The target is a 15-hydroxyprostaglandin dehydrogenase [NAD(+)]-like protein from the snail Pomacea canaliculata, and the binder is a 90-residue minibinder.

Target sequence: MRRDRGGRGGVIINVASRAGTHIYSFLPTYSASKHAVVGFTTSLAMGPDQRNHGVRWCCLCPDAIQTSAASNKDLTSHPELAKQYVQKHGAMPISQVVQAVMKLIRDPDNNCAILEVSHEKGARYLRRQVVDRDDVSDVEVVDTY

Starting binder: MEERIEANLERLQALYQEIAEARLAAGRPADAAGSGFSTRLDPEELAAYRERFAAIERSAPPNLELIVNVQLIDPDDPEYDVPATIVVRR

Predicted complex (target, then binder):
Amino acid sequence: MRRDRGGRGGVIINVASRAGTHIYSFLPTYSASKHAVVGFTTSLAMGPDQRNHGVRWCCLCPDAIQTSAASNKDLTSHPELAKQYVQKHGAMPISQVVQAVMKLIRDPDNNCAILEVSHEKGARYLRRQVVDRDDVSDVEVVDTY
Amino acid sequence: MEERIEANLERLQALYQEIAEARLAAGRPADAAGSGFSTRLDPEELAAYRERFAAIERSAPPNLELIVNVQLIDPDDPEYDVPATIVVRR
């Protein structure tokens, strides 16, 4: 795959979740693991060894997916809150997730991208800041909550 | 080529759905609400489904590589799933 190894480039997509970029109070352990996937993928994508080899590293962050299995207690100790979330925000068909994968494959120059896909909002890129560059990215600092 | 990738991904998701339904029919938890590209398997199930996964991998176009990872299920943390990595070569 890597151009310096005779490859023509390509894309690697690590699958996380919207819980890897947003706060889901009923999914603390799941969210922690999915945040790790996002952090690993985006940090690797911008690493000095990766940016020169023509391989794009992207992270897919799906939200709730329609299944015939209905709500799944393995994801949370609070299944009633998970059910309320799906009732309020909906769940997307599996085909919508596949189309989001195809978007990551088709779009050029999307190295380090995080693509969120959900029933309500469709597929949207989330921009994250790179802090090891000359550019200083803004982080909102608050004195009170 | 993109149609072949899409069809291969849909076959994989269909197999994950079949596994989730089999687990739920047996009164076992399933990972049906995750990414749509992962599944939960114990070692006996992994052995039973291994050839089904291999057939999907063999049917992939030459520029698609699917990596199915199996993680040990922690009995004290029921939220684990088997994550997936999708690799596309040009």
């Amino acid at each position: 795959m890597r151009r310096d190894r005779g490859g023509r480039g390509g894309v690697i997509i690590n699958v996380a979740s919207r819980a890897g970029t947003h706060i889901y109070s009923f999914l603390p352990t799941y969210s922690a693991s999915k945040h790790a996937v996002v952090g690993f993928t985006t940090s690797l994508a911008m690493g000095p060894d990766q940016r020169n080899h023509g391989v794009r590293w992207c992270c897919l962050c799906p939200d709730a997916i329609q299944t015939s299995a209905a709500s799944n207690k393995d994801l949370t100790s609070h299944p009633e809150l998970a059910k309320q979330y799906v009732q309020k925000h909906g769940a997307m068909p599996i085909s919508q997730v596949v189309q989001a994968v195809m978007k990551l494959i088709r779009d050029p120059d999307n190295n380090c991208a995080i693509l969120e896909v959900s029933h309500e909002k469709g597929a949207r890129y989330l921009r994250r800041q790179v802090v090891d560059r000359d550019d200083v990215s803004d982080v909102e600092v608050v004195d009170t909550y | 080529m993109e149609e072949r990738i899409e069809a291969n991904l849909e076959r994989l998701q269909a197999l994950y759905q079949e596994i989730a339904e089999a687990r739920l029919a047996a009164g076992r938890p399933a990972d049906a609400a995750g990414s749509g590209f992962s599944t939960r398997l114990d070692p006996e199930e992994l052995a039973a489904y291994r050839e089904r996964f291999a057939a999907i991998e063999r049917s992939a176009p030459p520029n698609l590589e699917l990596i199915v990872n199996v993680q040990l299920i922690d009995p004290d943390d029921p939220e684990y799933d088997v994550p997936a990595t999708i690799v596309v070569r040009r």

The site includes the target's strand from G10 to V15, helical stretches from T29 to V37 and from I94 to R106, and nearby loops. All structures and outcomes here come from a computer model, so they are plausible forecasts that no experiment has checked. Each round edits the baseline, meaning the best design so far.

## Round 1: position 37

Q: What does F37A do in a binder loop?

A: It is predicted to bind worse. The phenylalanine rests against target V97, whereas the alanine variant has no reliable pose. Losing the ring probably leaves a hydrophobic patch uncovered. The starting design remains the baseline.

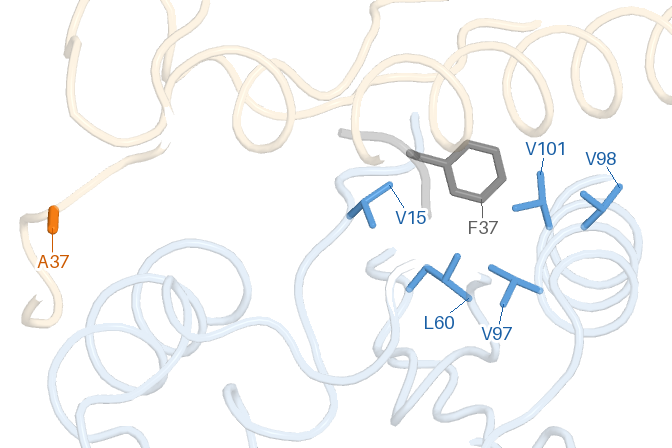
F37A is overlaid on the earlier pose near target V15, V97 and V101, with the old side chain gray, the new one orange and target residues blue. These views use one predicted model apiece and draw its polar contacts as dashes; the text follows the consensus of the predictions, so the two can differ.

## Round 2: positions 24 and 85

Q: How do L24M in the first helix and T85W in the third strand fare?

A: The pair is predicted to be tolerated, and the baseline stands. Neither residue at binder position 24 keeps a steady hold on the target. T85 hydrogen-bonds to target N14, while tryptophan only grazes I13 and N14. Binder R89 also leaves target M1. These contacts seem dispensable here.

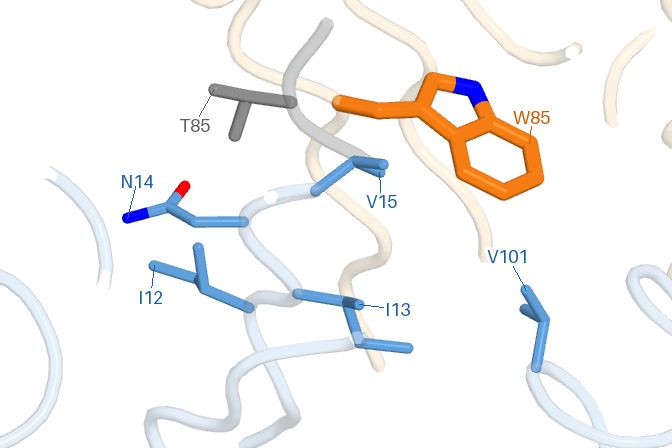
T85W is shown with target I12, I13, N14 and V15.

## Round 3: position 88

Q: What comes of V88I in the third strand?

A: It is predicted to be harmless, though with some doubt. The valine pairs its backbone with target V11 and packs against V11 and I105. Isoleucine has similar chemistry, but the variant's pose is too uncertain to show those contacts surviving. Valine stays.

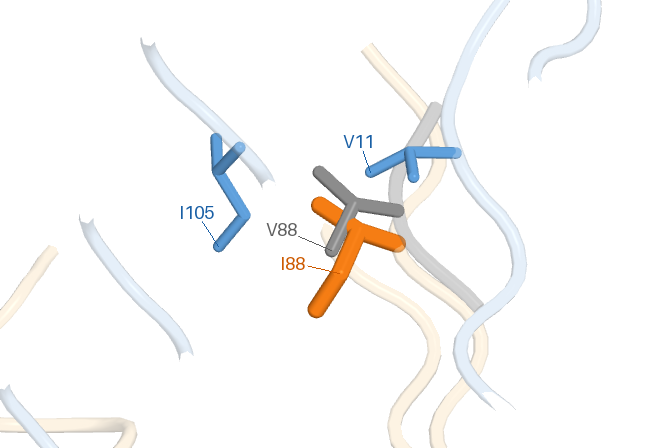
V88I is shown beside target V11 and I105.

## Round 4: positions 5 and 40

Q: What happens with I5Y in the first helix and R40H in the first strand?

A: The result is a predicted loss, and both are dropped. Binder I5 brushes target M102 and I105, R40 has no steady partner, and the variant cannot be placed with confidence. Tyrosine may crowd the target's helix, but either edit could be responsible.

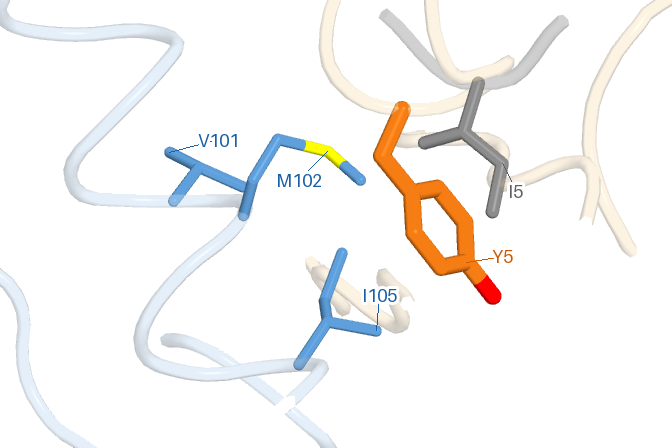
I5Y is overlaid on the earlier pose near target V101, M102 and I105.

## Round 5: position 87

Q: What is the effect of V87T in the third strand?

A: Predicted binding hardly moves, so valine stays. It packs against target M1 and I12, while the similarly shaped but more polar threonine only skims V11 and I12. Binder R89 loses target M1 and binder R90 settles against target R8, which may offset the looser packing.

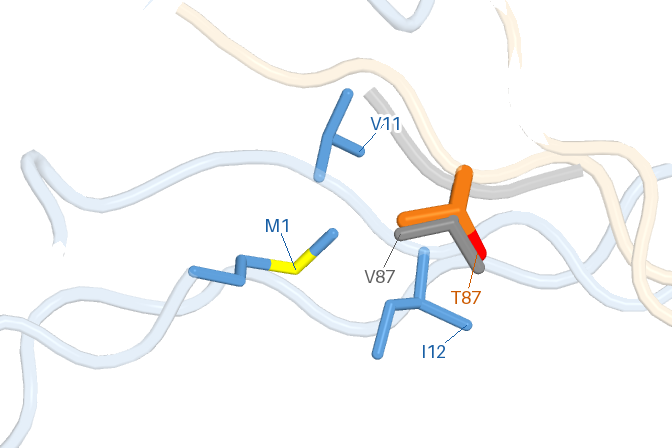
V87T is shown with target M1, V11 and I12.

## Round 6: position 83

Q: How does P83S fare in the third strand?

A: It is predicted to bind better and joins the baseline. Proline makes no steady contact, whereas serine lightly touches target V15 and K34. Binder I5 also gains packing on target V101. Serine restores a backbone NH and relaxes proline's fixed geometry, which may help the neighboring residues pair with the target's strand.

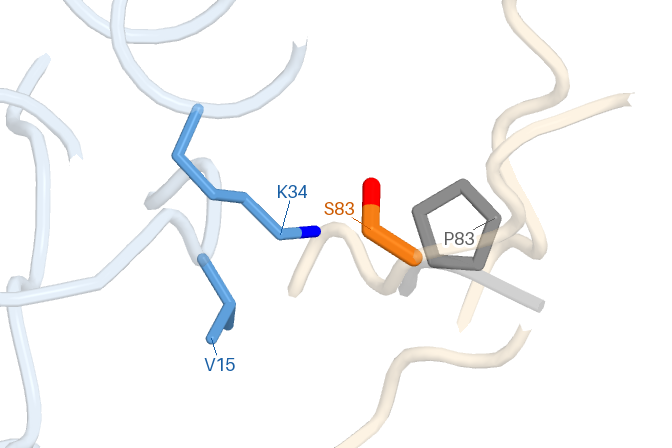
P83S is shown near target V15 and K34.

## Round 7: positions 2 and 85

Q: What follows from E2I in the first helix together with T85Y?

A: The pair is predicted to be damaging and is discarded. Binder E2 lies against target V98 and M102, but isoleucine keeps only M102. Tyrosine gives up threonine's hydrogen bond to target N14. The pose shifts, with binder I5 and E6 moving onto target M102 and binder Q13 onto V98. Since a large ring at 85 is tolerated in round 2, E2I is the likelier cause, though it is not tested alone.

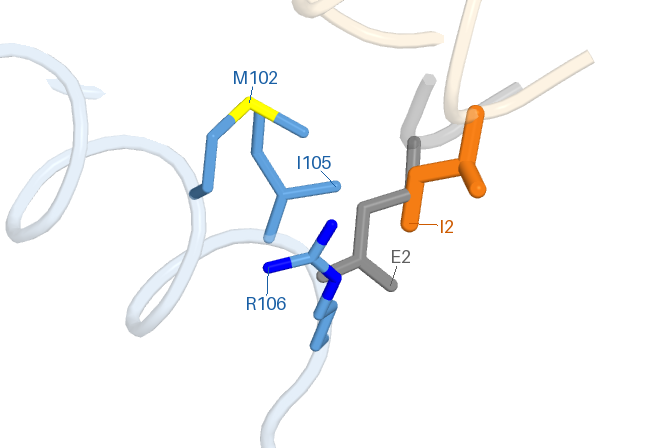
E2I is shown near target M102, I105 and R106, with the old binder overlaid on the new pose.

## Round 8: position 21

Q: What does E21W do in the first helix?

A: It is predicted to make little difference and is not kept. Glutamate just reaches target A69 and L75, and tryptophan packs on A69. Meanwhile binder A84 and V87 lose packing on target V15 and M1, perhaps canceling any benefit.

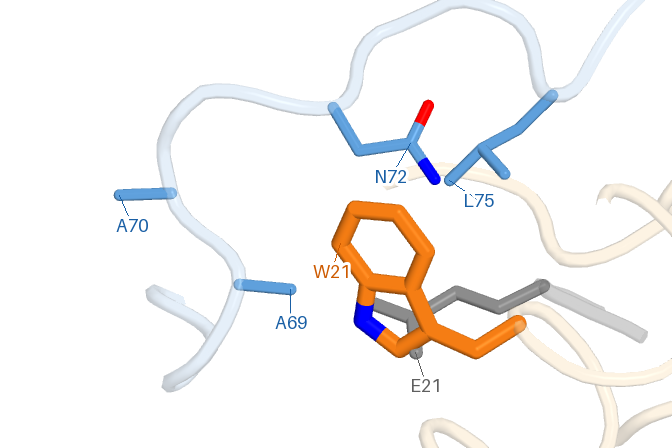
E21W is shown with target A69, A70, N72 and L75.

## Round 9: position 73

Q: How does the design respond to I73T in the second strand?

A: It is predicted to bind far more weakly, so the edit is dropped. Isoleucine packs against target S33, and with threonine no dependable pose emerges. A hydroxyl may be poorly accommodated in this spot, although the contacts alone do not explain so large a loss.

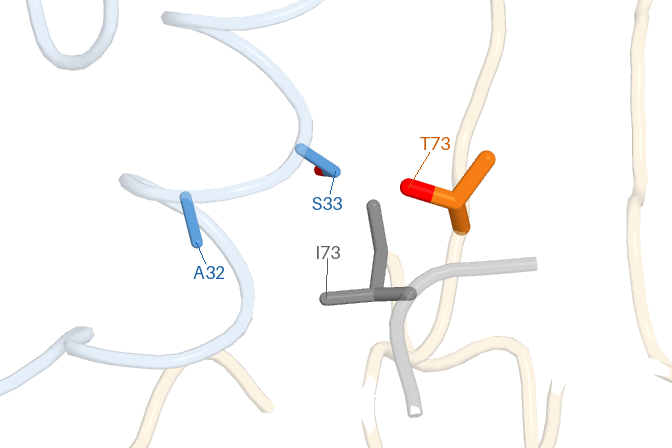
I73T is overlaid on the earlier pose beside target A32 and S33.

## Round 10: position 30

Q: What does A30K bring to a binder loop?

A: The edit is predicted to be harmless, and the baseline holds. Alanine grazes target L75, T76 and S77, while the longer lysine lies against D74 and T76. It forms no salt bridge with the aspartate, which may be why the extra reach earns nothing.

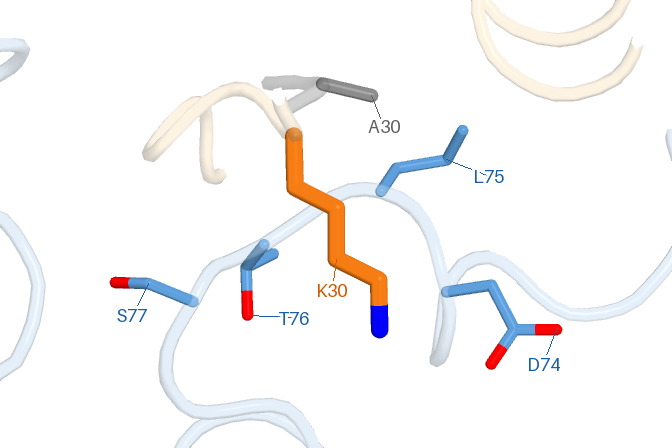
A30K is shown with target D74, L75, T76 and S77.

## Round 11: position 89

Q: What comes of R89I in the third strand?

A: Predicted binding is about level, and arginine stays. Its long side chain packs on target M1, which isoleucine scarcely reaches. Binder D31 and R90 gain hydrogen bonds to the backbone of target L75 and I105, respectively, and R90 is no longer near the like-charged target R3. These changes bring no net advantage.

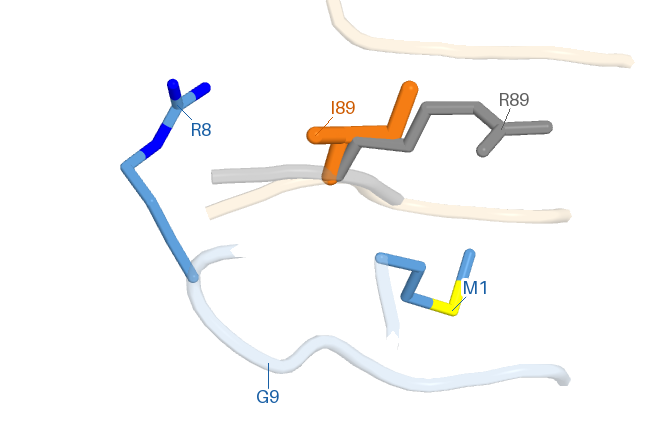
R89I is shown near target M1, R8 and G9.

## Round 12: position 78

Q: What is the effect of P78G in the third strand?

A: This is a predicted gain, and it enters the baseline. Neither residue touches the target steadily, so contacts do not account for it. Glycine's flexibility may let the binder's strand settle more comfortably.

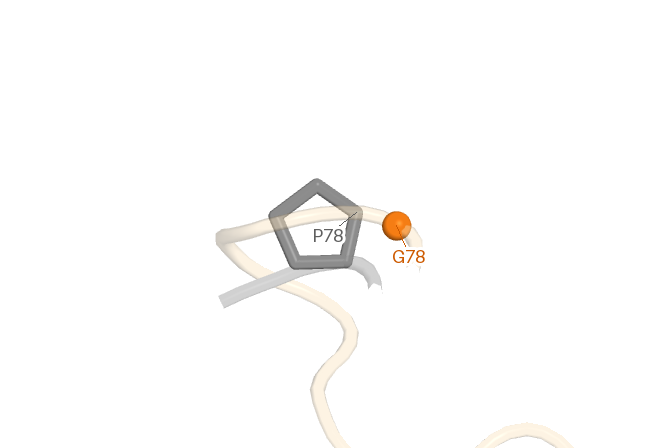
P78G is shown with no target residue close enough to draw.

## Round 13: position 86

Q: How does I86L fare in the third strand?

A: It is predicted to be tolerated but is not adopted. Both residues pair their backbone with target I13 and pack against target V101. Either hydrophobic shape appears to serve in this baseline.

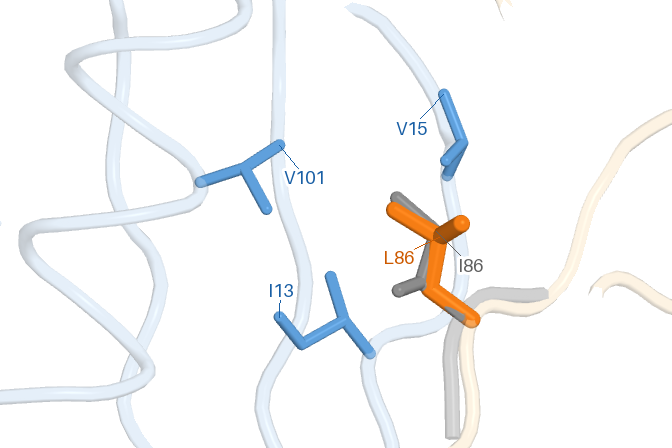
I86L is shown with target I13, V15 and V101.

## Round 14: position 24

Q: What happens with L24K in the first helix?

A: The prediction is essentially unchanged, so leucine stays. In this baseline it packs against target D74 and L75. Lysine's hydrocarbon stem does the same, and the residue adds a hydrogen bond to the D74 backbone. Binder A33 also meets target Y30. An exposed hydrogen bond competes with water, which may limit its worth.

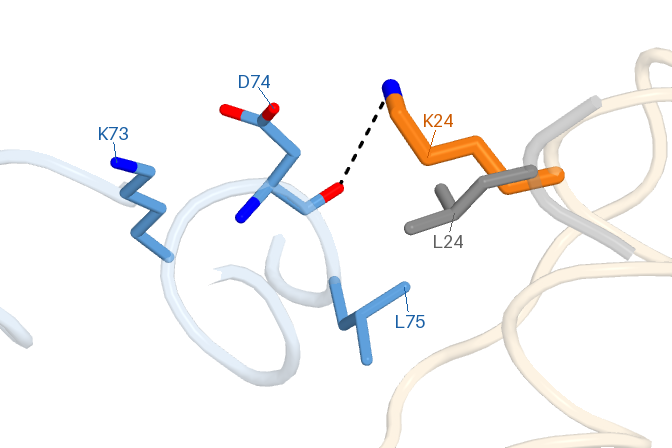
L24K is shown beside target K73, D74 and L75.

## Round 15: positions 73 and 90

Q: What do I73A and, at the binder's tail, R90D do together?

A: They are predicted to be harmless, and neither is kept from this round. Alanine loses isoleucine's light touch on target T29 and S33. Aspartate preserves the backbone pairing with target G9 and adds packing on R8 and G9, plus a backbone hydrogen bond to R8. Binder E6 and S35 lose target S95 and Y30, respectively. Alanine's tolerance here suggests that lost bulk alone does not explain round 9.

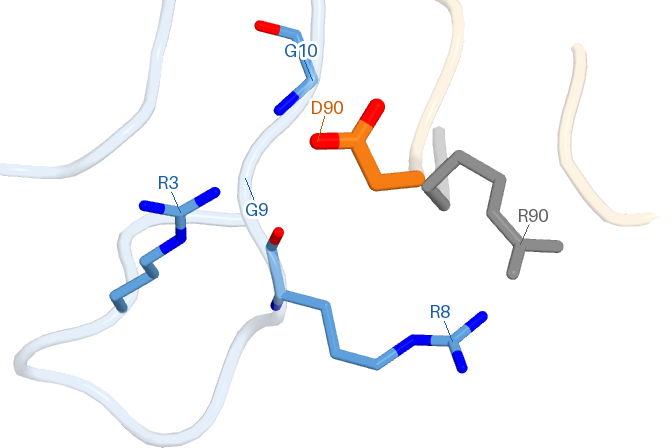
R90D is shown with target R3, R8, G9 and G10.

## Round 16: positions 31 and 84

Q: How do D31E in a loop and A84R in the third strand fare?

A: Together they are predicted to be very harmful, and both are dropped. Binder D31 brushes target T29, Y30 and L75, while A84 pairs with and packs against target V15. The variant has no trustworthy pose. A long, charged arginine may not fit where the strands meet, but D31E could contribute.

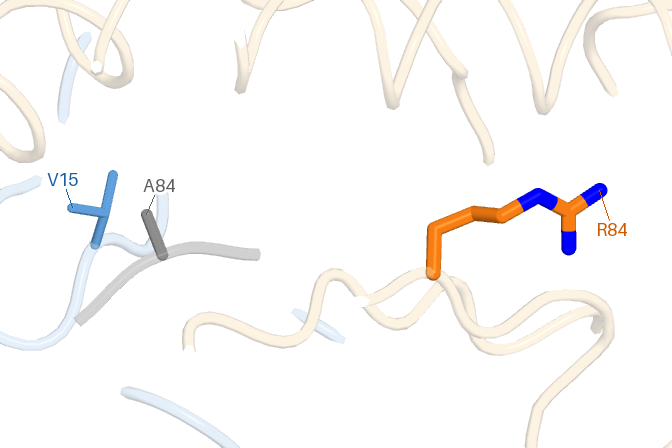
A84R is overlaid on the earlier pose next to target V15.

## Round 17: position 57

Q: What does E57D do in the second helix?

A: It is predicted to bind more tightly and is carried forward. Neither acid holds a target contact, so the effect seems indirect. Binder I5 moves from target V101 to M102. Binder E6 leaves target S95, packs on M102 and takes over from binder E2 in hydrogen bonding to target Q99. Why the shorter side chain causes this is unclear.

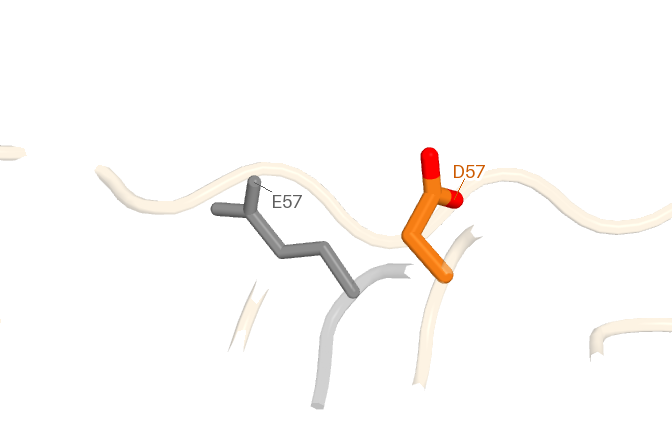
E57D is shown with no target residue near enough to draw.

## Round 18: positions 65 and 86

Q: What follows from E65N in the second strand combined with I86L?

A: The outcome is a large predicted loss, and the baseline stays. Asparagine loses glutamate's slight contact with target R3. Leucine still pairs with target I13 but no longer packs on V101. The binder's first helix gives up target Q99 and M102 for V101 and I94. As I86L alone is tolerated in an earlier baseline, suspicion falls on the lost negative charge or on the combination.

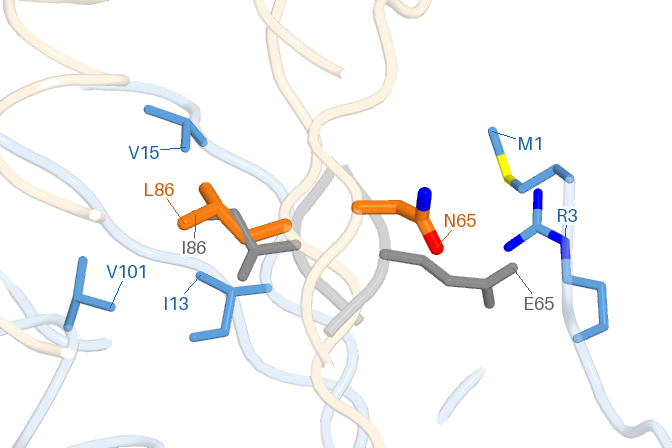
I86L and E65N are shown with target M1, R3, I13, V15 and V101.

## Round 19: positions 68 and 73

Q: What comes of V68P and I73A, both in the second strand?

A: The pair is predicted to be advantageous and becomes the baseline. Binder position 68 has no steady target contact before or after, and alanine only grazes target T29 where isoleucine packs. Binder E10 and F37 gain packing on target I94 and I65, respectively, and binder D31 pairs with the backbone of target L75. The first helix loses some contacts with target Q99 and M102. The binder may be seated better, but neither edit can be credited alone.

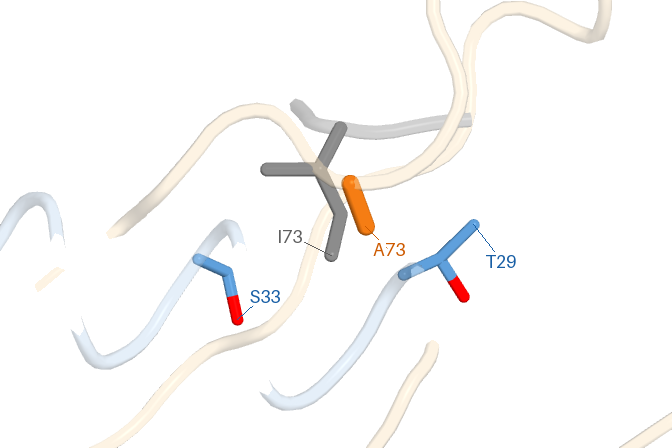
I73A is shown near target T29 and S33.

## What this target wants

The best design overall carries E57D, V68P, I73A, P78G and P83S. It is predicted to bind far better than the start, with a confidently modelled interface.

Final binder: MEERIEANLERLQALYQEIAEARLAAGRPADAAGSGFSTRLDPEELAAYRERFAAIDRSAPPNLELIPNVQLADPDDGEYDVSATIVVRR

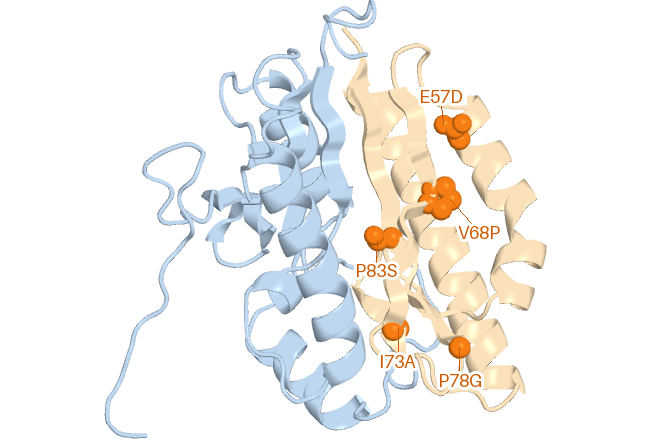
The whole final complex is shown with the target pale blue, the binder pale orange and the side chains that differ from the start as orange spheres.

The predictions favor a binder strand whose residues 84, 86, 88 and 90 pair with the backbone of target V15, I13, V11 and G9. They favor serine over proline at binder 83, probably a small side chain at 84, and aliphatic ones at 86 and 88 to cover target V101 and I105.

A large hydrophobic residue is favored at binder 37, where phenylalanine ends up against target V15, I65 and I94. The binder's first helix lies along target I94, V98 and M102, its loop residues 30 to 32 hold target L75, and its polar N69, Q71 and D81 hydrogen-bond to target N14, K34 and S33. Several predicted gains involve positions without steady target contact, so the binder's own shape seems to matter too.

The predictions argue against alanine at binder 37 and threonine at 73. They also disfavor the pairs I5Y with R40H, E2I with T85Y, D31E with A84R, and E65N with I86L. Extra contacts from binder positions 21, 24 and 30 bring no predicted benefit.